# Designing a nanobody against an XRE family transcriptional regulator

The target is an XRE family transcriptional regulator from Actinomycetes.

Target sequence: MHREESWLATTVKRLLADKYGGRIPGVRRISADIAEANGGDTISHGHVHNILTGEAENLTDRTRVLLARFFGKQPAFFHPPEHGTPNADSVHALAARLATFDQAQLDAIRTALDIASGQRRPDED

Starting nanobody, numbered sequentially along the chain: QVQLQESGGGLVQPGGSLRLSCAASGTDVEGYTFGWYRQAPGKERELVASIDDEGDTEYAESVEGRFTISRDNVKNTLYLQMNSLKPEDTAMYYCRDDIFGSWGQGTQVTVSS

Here is the predicted structure of the unmutated complex.
């Protein structure tokens, strides 16, 4: 594949692999299983295909709810991180873990964050 | 996780026929777009034939009327029936799906007198 795979396509493929235990069914079966999880409401198998190819990246609120129920997630899970803006659930979970750390741990984490954010480059010697 | 294995290649005289097979594991062949590709020495890989999840097929102009793509959903296998073979069809042949996209080792088809 010549271009970078979209966040949504990558995420949905990973969730499908986890849900089906390594044998991922075709898009018609997936559409039917979404319907079963959502009381008969679903997205078409063509729409499932377009999500997996990366051609469908802007989901409606309805589609997010259907996928969330199918995968056992909240609908906000299927909003990709905006450029430069982290997912709110990820930030909250990280903040809760940071609150349990002592100052030495926080200092080490701050240094790692500075490196990861490009504010301080690792020593290349 | 998704694996595709090609077989059925060989040496054949011009005008002959071969049937290539692509056994799939980890997914269903009826559920996605699958294609046969080929790569001759010194050339780029090119799409030869494809079949989508609705059964609609497409062919490269150079093989239309001579090759037929099909699948057997019970055996989870994709086929390429190759008739009226020409020396220009000599290449390594690969199958691939449009989603999971791994390349296998391929199967060699050589058309020579």

All structures and outcomes here are computed predictions, and none has been confirmed by experiment.

## The CDR3 and CDR1 loops

Step 1. If the binder is edited by F100→M, it is predicted to bind the target less strongly. In CDR3, the ring of F100 rests against the target's K13 and I24. With methionine, the model finds no reliable pose. A flexible chain probably covers this patch less well than a broad ring, so F100 stays.

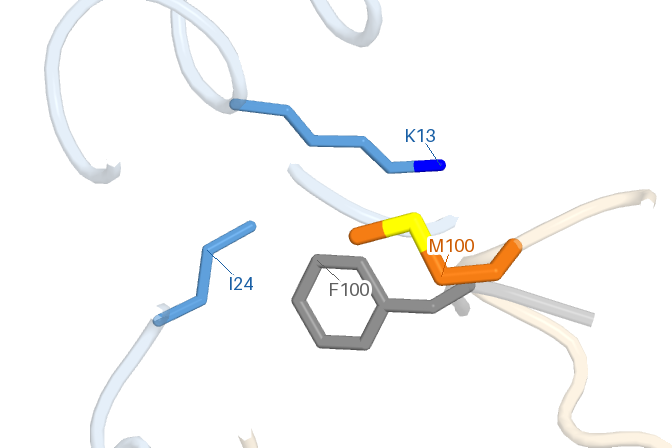
F100→M beside target K13 and I24, with the old side chain in gray, the new one in orange and target residues in blue. These views use one predicted model apiece and draw its polar contacts as dashes; the text follows the consensus of the predictions, so the two can differ.

Step 2. The sequence containing T27→E, in CDR1, is predicted to bind more loosely. The binder's T27 donates a hydrogen bond to the backbone of target I24. Glutamate is longer and has no hydroxyl to donate that bond, which may explain why the pose becomes uncertain. The swap is dropped.

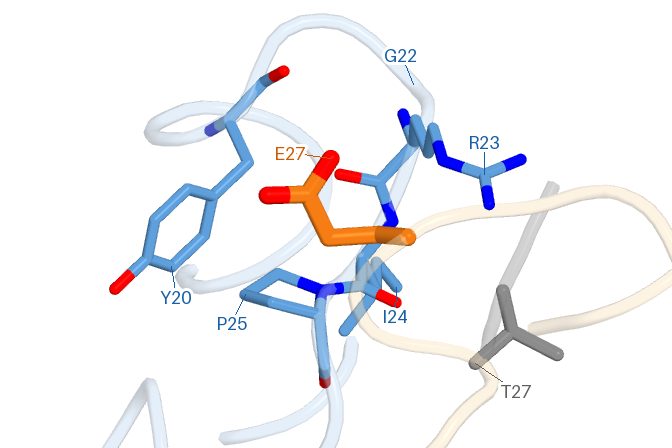
T27→E laid onto the earlier design's pose, near target R23, I24 and P25.

Step 3. I99→Y renders the binder less potent at binding in the prediction. I99, in CDR3, nestles against the target's helical residues K13, L52 and T53, and its backbone hydrogen-bonds to K13. The tyrosine variant cannot be placed with confidence. The site seems to suit a compact, branched hydrocarbon better than a long ring, and I99 is retained.

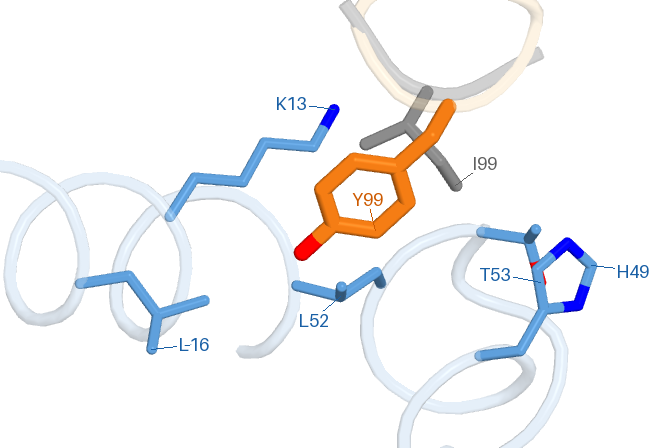
I99→Y laid onto the earlier design's pose, among target K13, L16, H49, L52 and T53.

Step 4. If you make R96→G in CDR3, predicted binding stays about where it was. Neither residue makes a lasting contact with the target. Elsewhere, the binder's Q1 gains a backbone hydrogen bond with target G22, while its F100 loses touch with target K13. These shifts may offset each other. The starting design remains the running best.

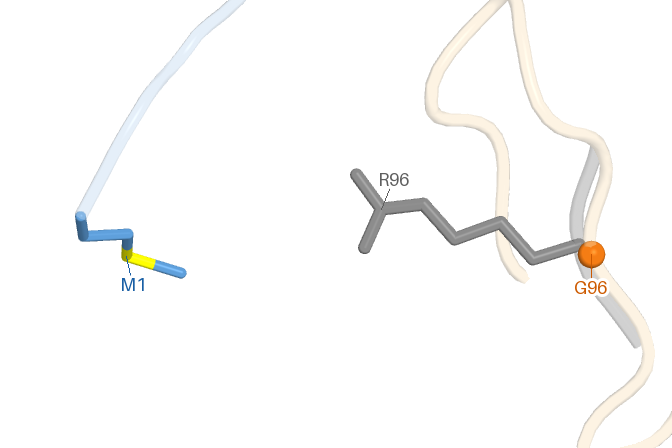
R96→G, shown with target M1.

Step 5. In this binder, Y32→N reduces predicted binding. Y32, in CDR1, lies along the target's P25, G26 and V27 and hydrogen-bonds to the backbone of P25. The asparagine variant has no dependable pose. Although asparagine can form hydrogen bonds, it probably lacks the reach and surface to do either of tyrosine's jobs, and it is set aside.

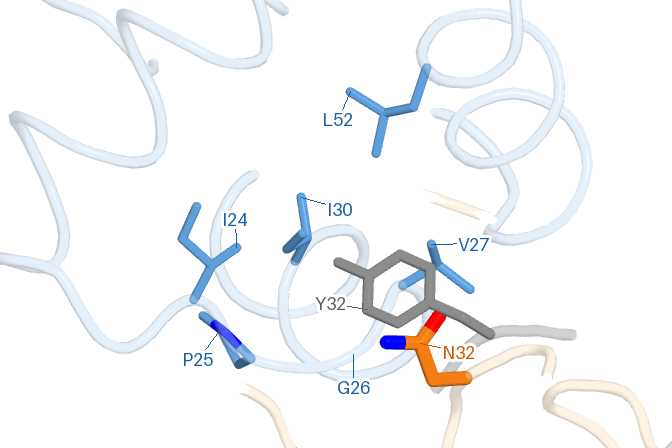
Y32→N near target P25, G26 and V27.

Step 6. Comparing Y32→G with the running best, the predicted advantage in binding goes to the running best. Glycine removes both the ring that covers target P25 to V27 and the hydroxyl that bonds to P25, and the placement is again uncertain. Both swaps suggest that this position needs its large side chain.

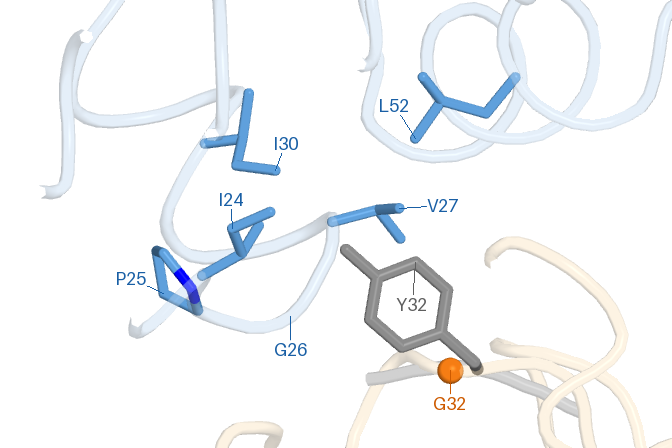
Y32→G near target P25, G26 and V27.

Step 7. With I99→N, the binder is expected to hold the target less strongly. Isoleucine's contacts with target K13, L52 and T53 give way to an unsettled pose. Asparagine is similar in size but polar, whereas tyrosine is much larger, so the site appears sensitive to both shape and nonpolar character. I99 stays.

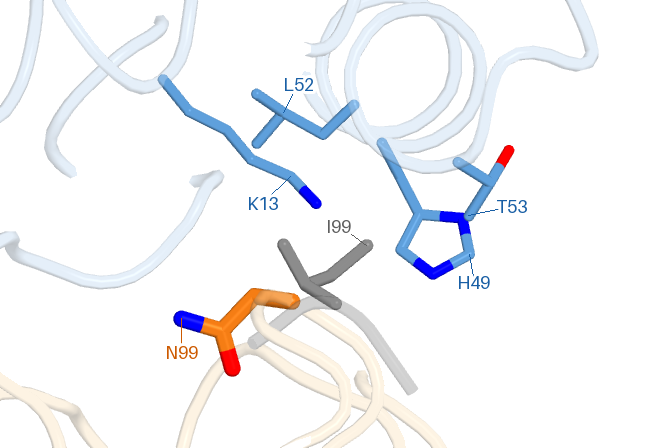
I99→N laid onto the earlier design's pose, beside target K13, H49, L52 and T53.

Step 8. The sequence containing D98→G binds more loosely in the model. D98, in CDR3, hydrogen-bonds to target H49. Glycine has no side chain to make that bond and may also loosen the loop, and no convincing pose emerges. The running best is still the starting design.

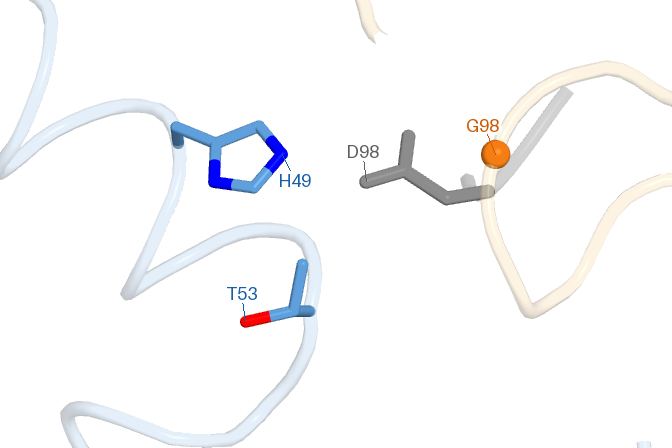
D98→G laid onto the earlier design's pose, near target H49 and T53.

## CDR2 and the tip of CDR3

Step 9. D53→L, in CDR2, renders the binder more potent in predicted binding. The aspartate only grazes target V27, R28 and H45. Leucine settles against V27 and H49, and its backbone hydrogen-bonds to R28. A nonpolar side chain probably suits the valine and the face of the histidine ring better than a charge that is costly to bury. This variant becomes the running best.

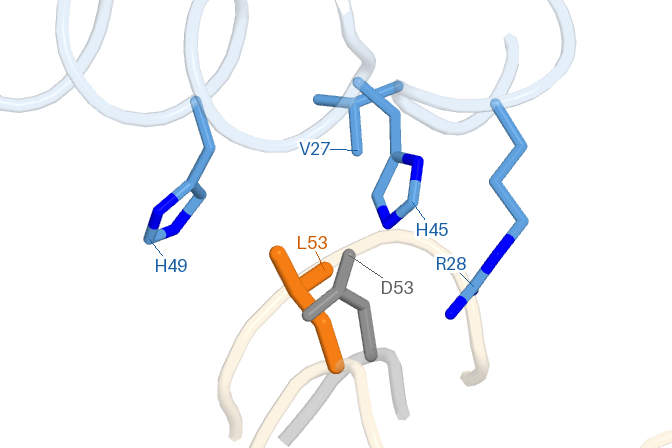
D53→L among target V27, R28, H45 and H49.

Step 10. If you make F100→W in this binder, predicted binding goes up. Tryptophan keeps phenylalanine's contacts with target K13 and I24 and also reaches L16. Its double ring seems to fill more of this largely nonpolar patch, consistent with methionine's poorer showing. W100 joins L53 in the running best.

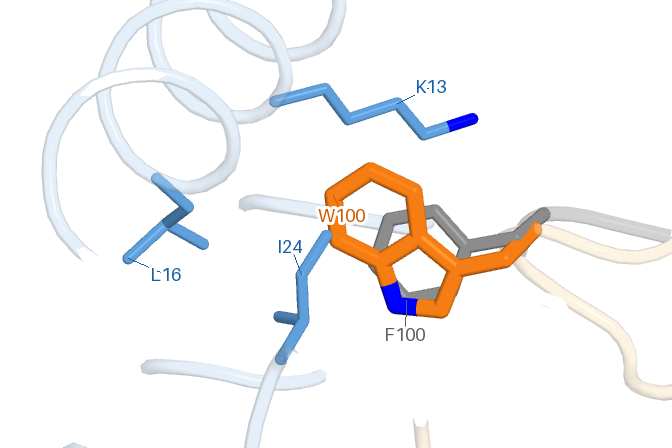
F100→W beside target K13, L16 and I24.

## CDR1 along the target's loop

Step 11. In this binder, G31→Q sharply reduces predicted binding. G31 forms a backbone-to-backbone hydrogen bond with target V27, just past the target's G22 to G26 loop. With glutamine, the model cannot settle on a pose. So close an approach may leave no room for a side chain, or may need a backbone shape that favors glycine. G31 is kept.

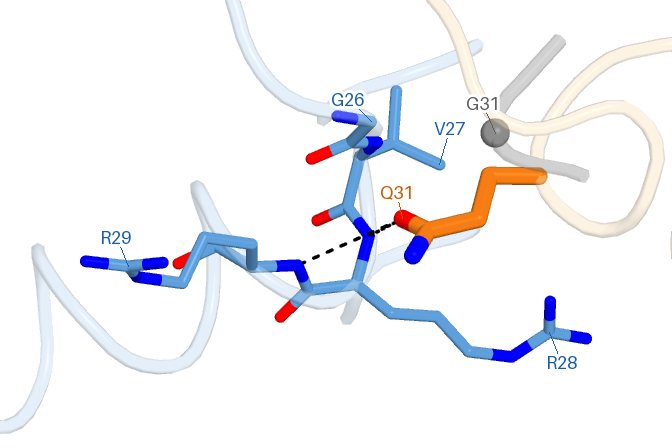
G31→Q near target G26, V27, R28 and R29.

Step 12. Between D28→W and the running best, predicted binding favors the running best by a wide margin. The binder's D28 forms a salt bridge with target R23 and a hydrogen bond to the backbone of target G26. Tryptophan removes the negative charge and adds bulk, and the pose becomes unreliable. This polar spot appears to need a small acidic partner.

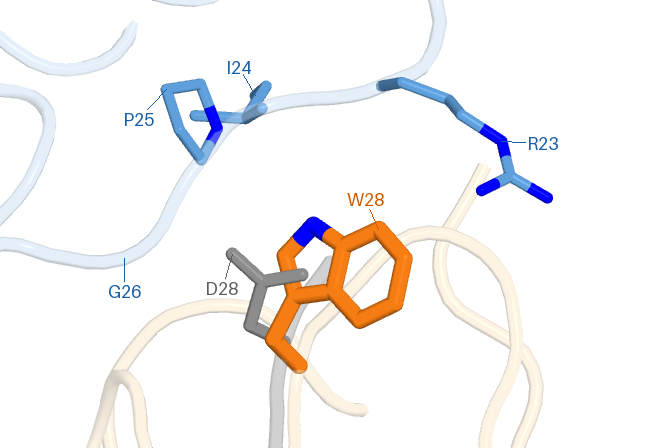
D28→W beside target R23, I24, P25 and G26.

## Contacts across the three CDRs

Step 13. If the binder is edited by L53→D, it is predicted to bind far less strongly. Leucine's contacts with target V27 and H49 and its backbone bond to R28 give way to glancing contact with V27, R28 and H45. Two CDR1 backbone bonds also disappear, from binder T27 to target R23 and from binder G31 to target V27. Leucine may therefore help seat the neighboring loop as well, and it stays.

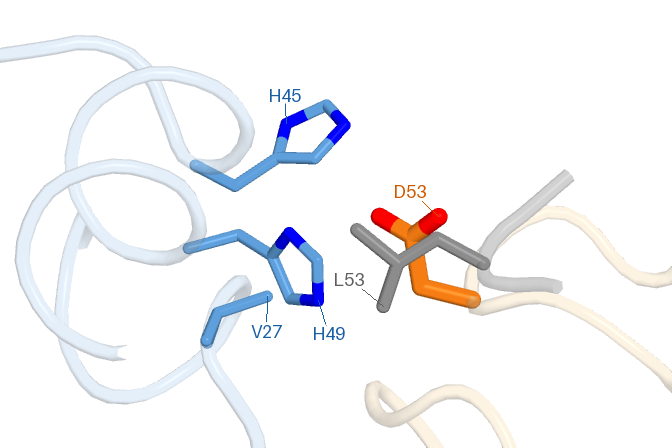
L53→D near target V27, H45 and H49.

Step 14. The sequence containing G26→H, in CDR1, is predicted to bind more tightly. Glycine and histidine make the same backbone-to-backbone hydrogen bond with target I24, so the contacts do not explain the gain. H26 is carried forward with L53 and W100.

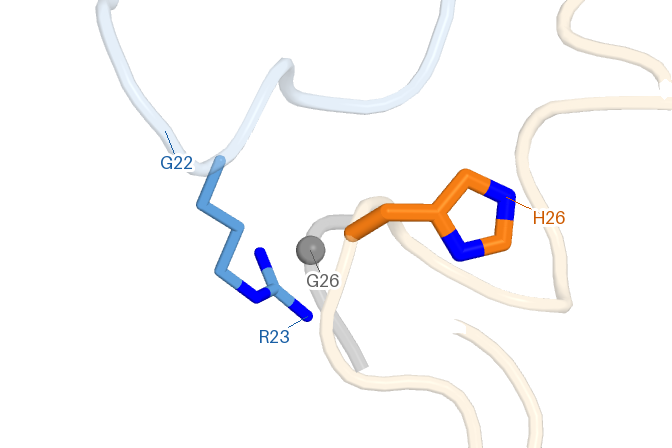
G26→H near target G22 and R23.

Step 15. D98→E renders the binder less potent at binding, according to the model. Aspartate hydrogen-bonds to target H49, whereas glutamate makes no persistent contact. The charge is unchanged, so the extra methylene probably misplaces the carboxylate. Together with the glycine swap, this argues for an acid of aspartate's length, and D98 remains.

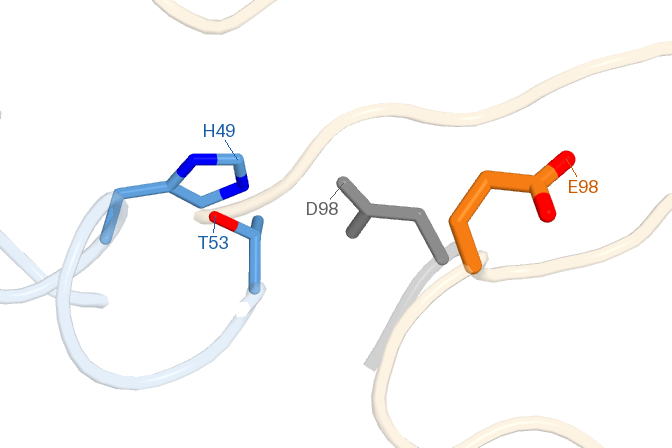
D98→E near target H49 and T53.

Step 16. If you make W100→Y, predicted binding goes down steeply. Tyrosine still meets target K13 and I24 but, like phenylalanine, misses L16. The smaller ring likely covers less of the patch, and its hydroxyl may be poorly suited to nonpolar surroundings. W100 is retained.

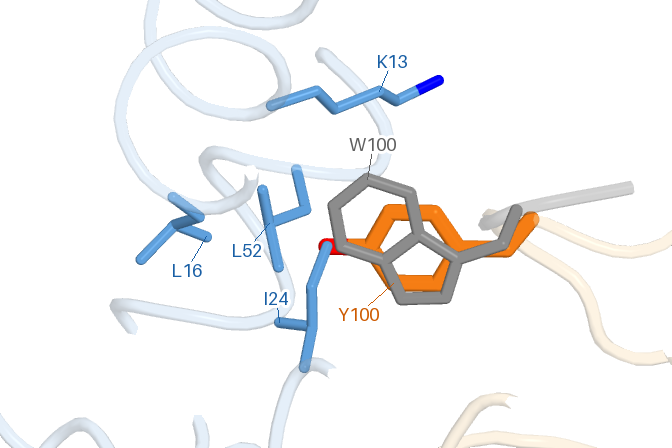
W100→Y among target K13, L16, I24 and L52.

## The resulting interface

The best design overall carries G26→H, D53→L and F100→W. It is predicted to bind far better than the starting design, although confidence in its modelled interface is only moderate.

Final sequence: QVQLQESGGGLVQPGGSLRLSCAASHTDVEGYTFGWYRQAPGKERELVASIDLEGDTEYAESVEGRFTISRDNVKNTLYLQMNSLKPEDTAMYYCRDDIWGSWGQGTQVTVSS

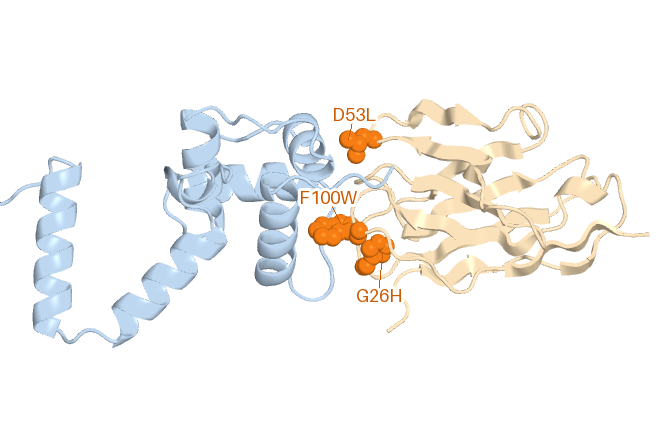
The final complex, with the target in pale blue, the binder in pale orange and the changed side chains H26, L53 and W100 as orange spheres.

## What the target asks of a binder

Along the target's R23 to V27 stretch, the predictions favor a close-fitting CDR1 rich in hydrogen bonds to the backbone. On the binder, this means a small hydroxyl side chain at 27, aspartate at 28 to pair with target R23, glycine at 31 and tyrosine at 32. Histidine is preferred to glycine at binder position 26, for reasons that remain unclear.

Against the target's helices, the predictions favor well-fitted nonpolar side chains: L53 against target V27 and H49, I99 against target K13, H49, L52 and T53, and W100 across target K13, L16 and I24. Beside these, the binder's D98 has the length to bond with target H49. Its E54 forms a salt bridge with target R28 in the final model, though no swap tests that contact.

The swaps to avoid, on these predictions, are those that put an acid at binder position 27 or 53, add bulk at 28 or 31, shrink 32, shorten or lengthen 98, make 99 polar or oversized, or replace the double ring at 100 with something smaller.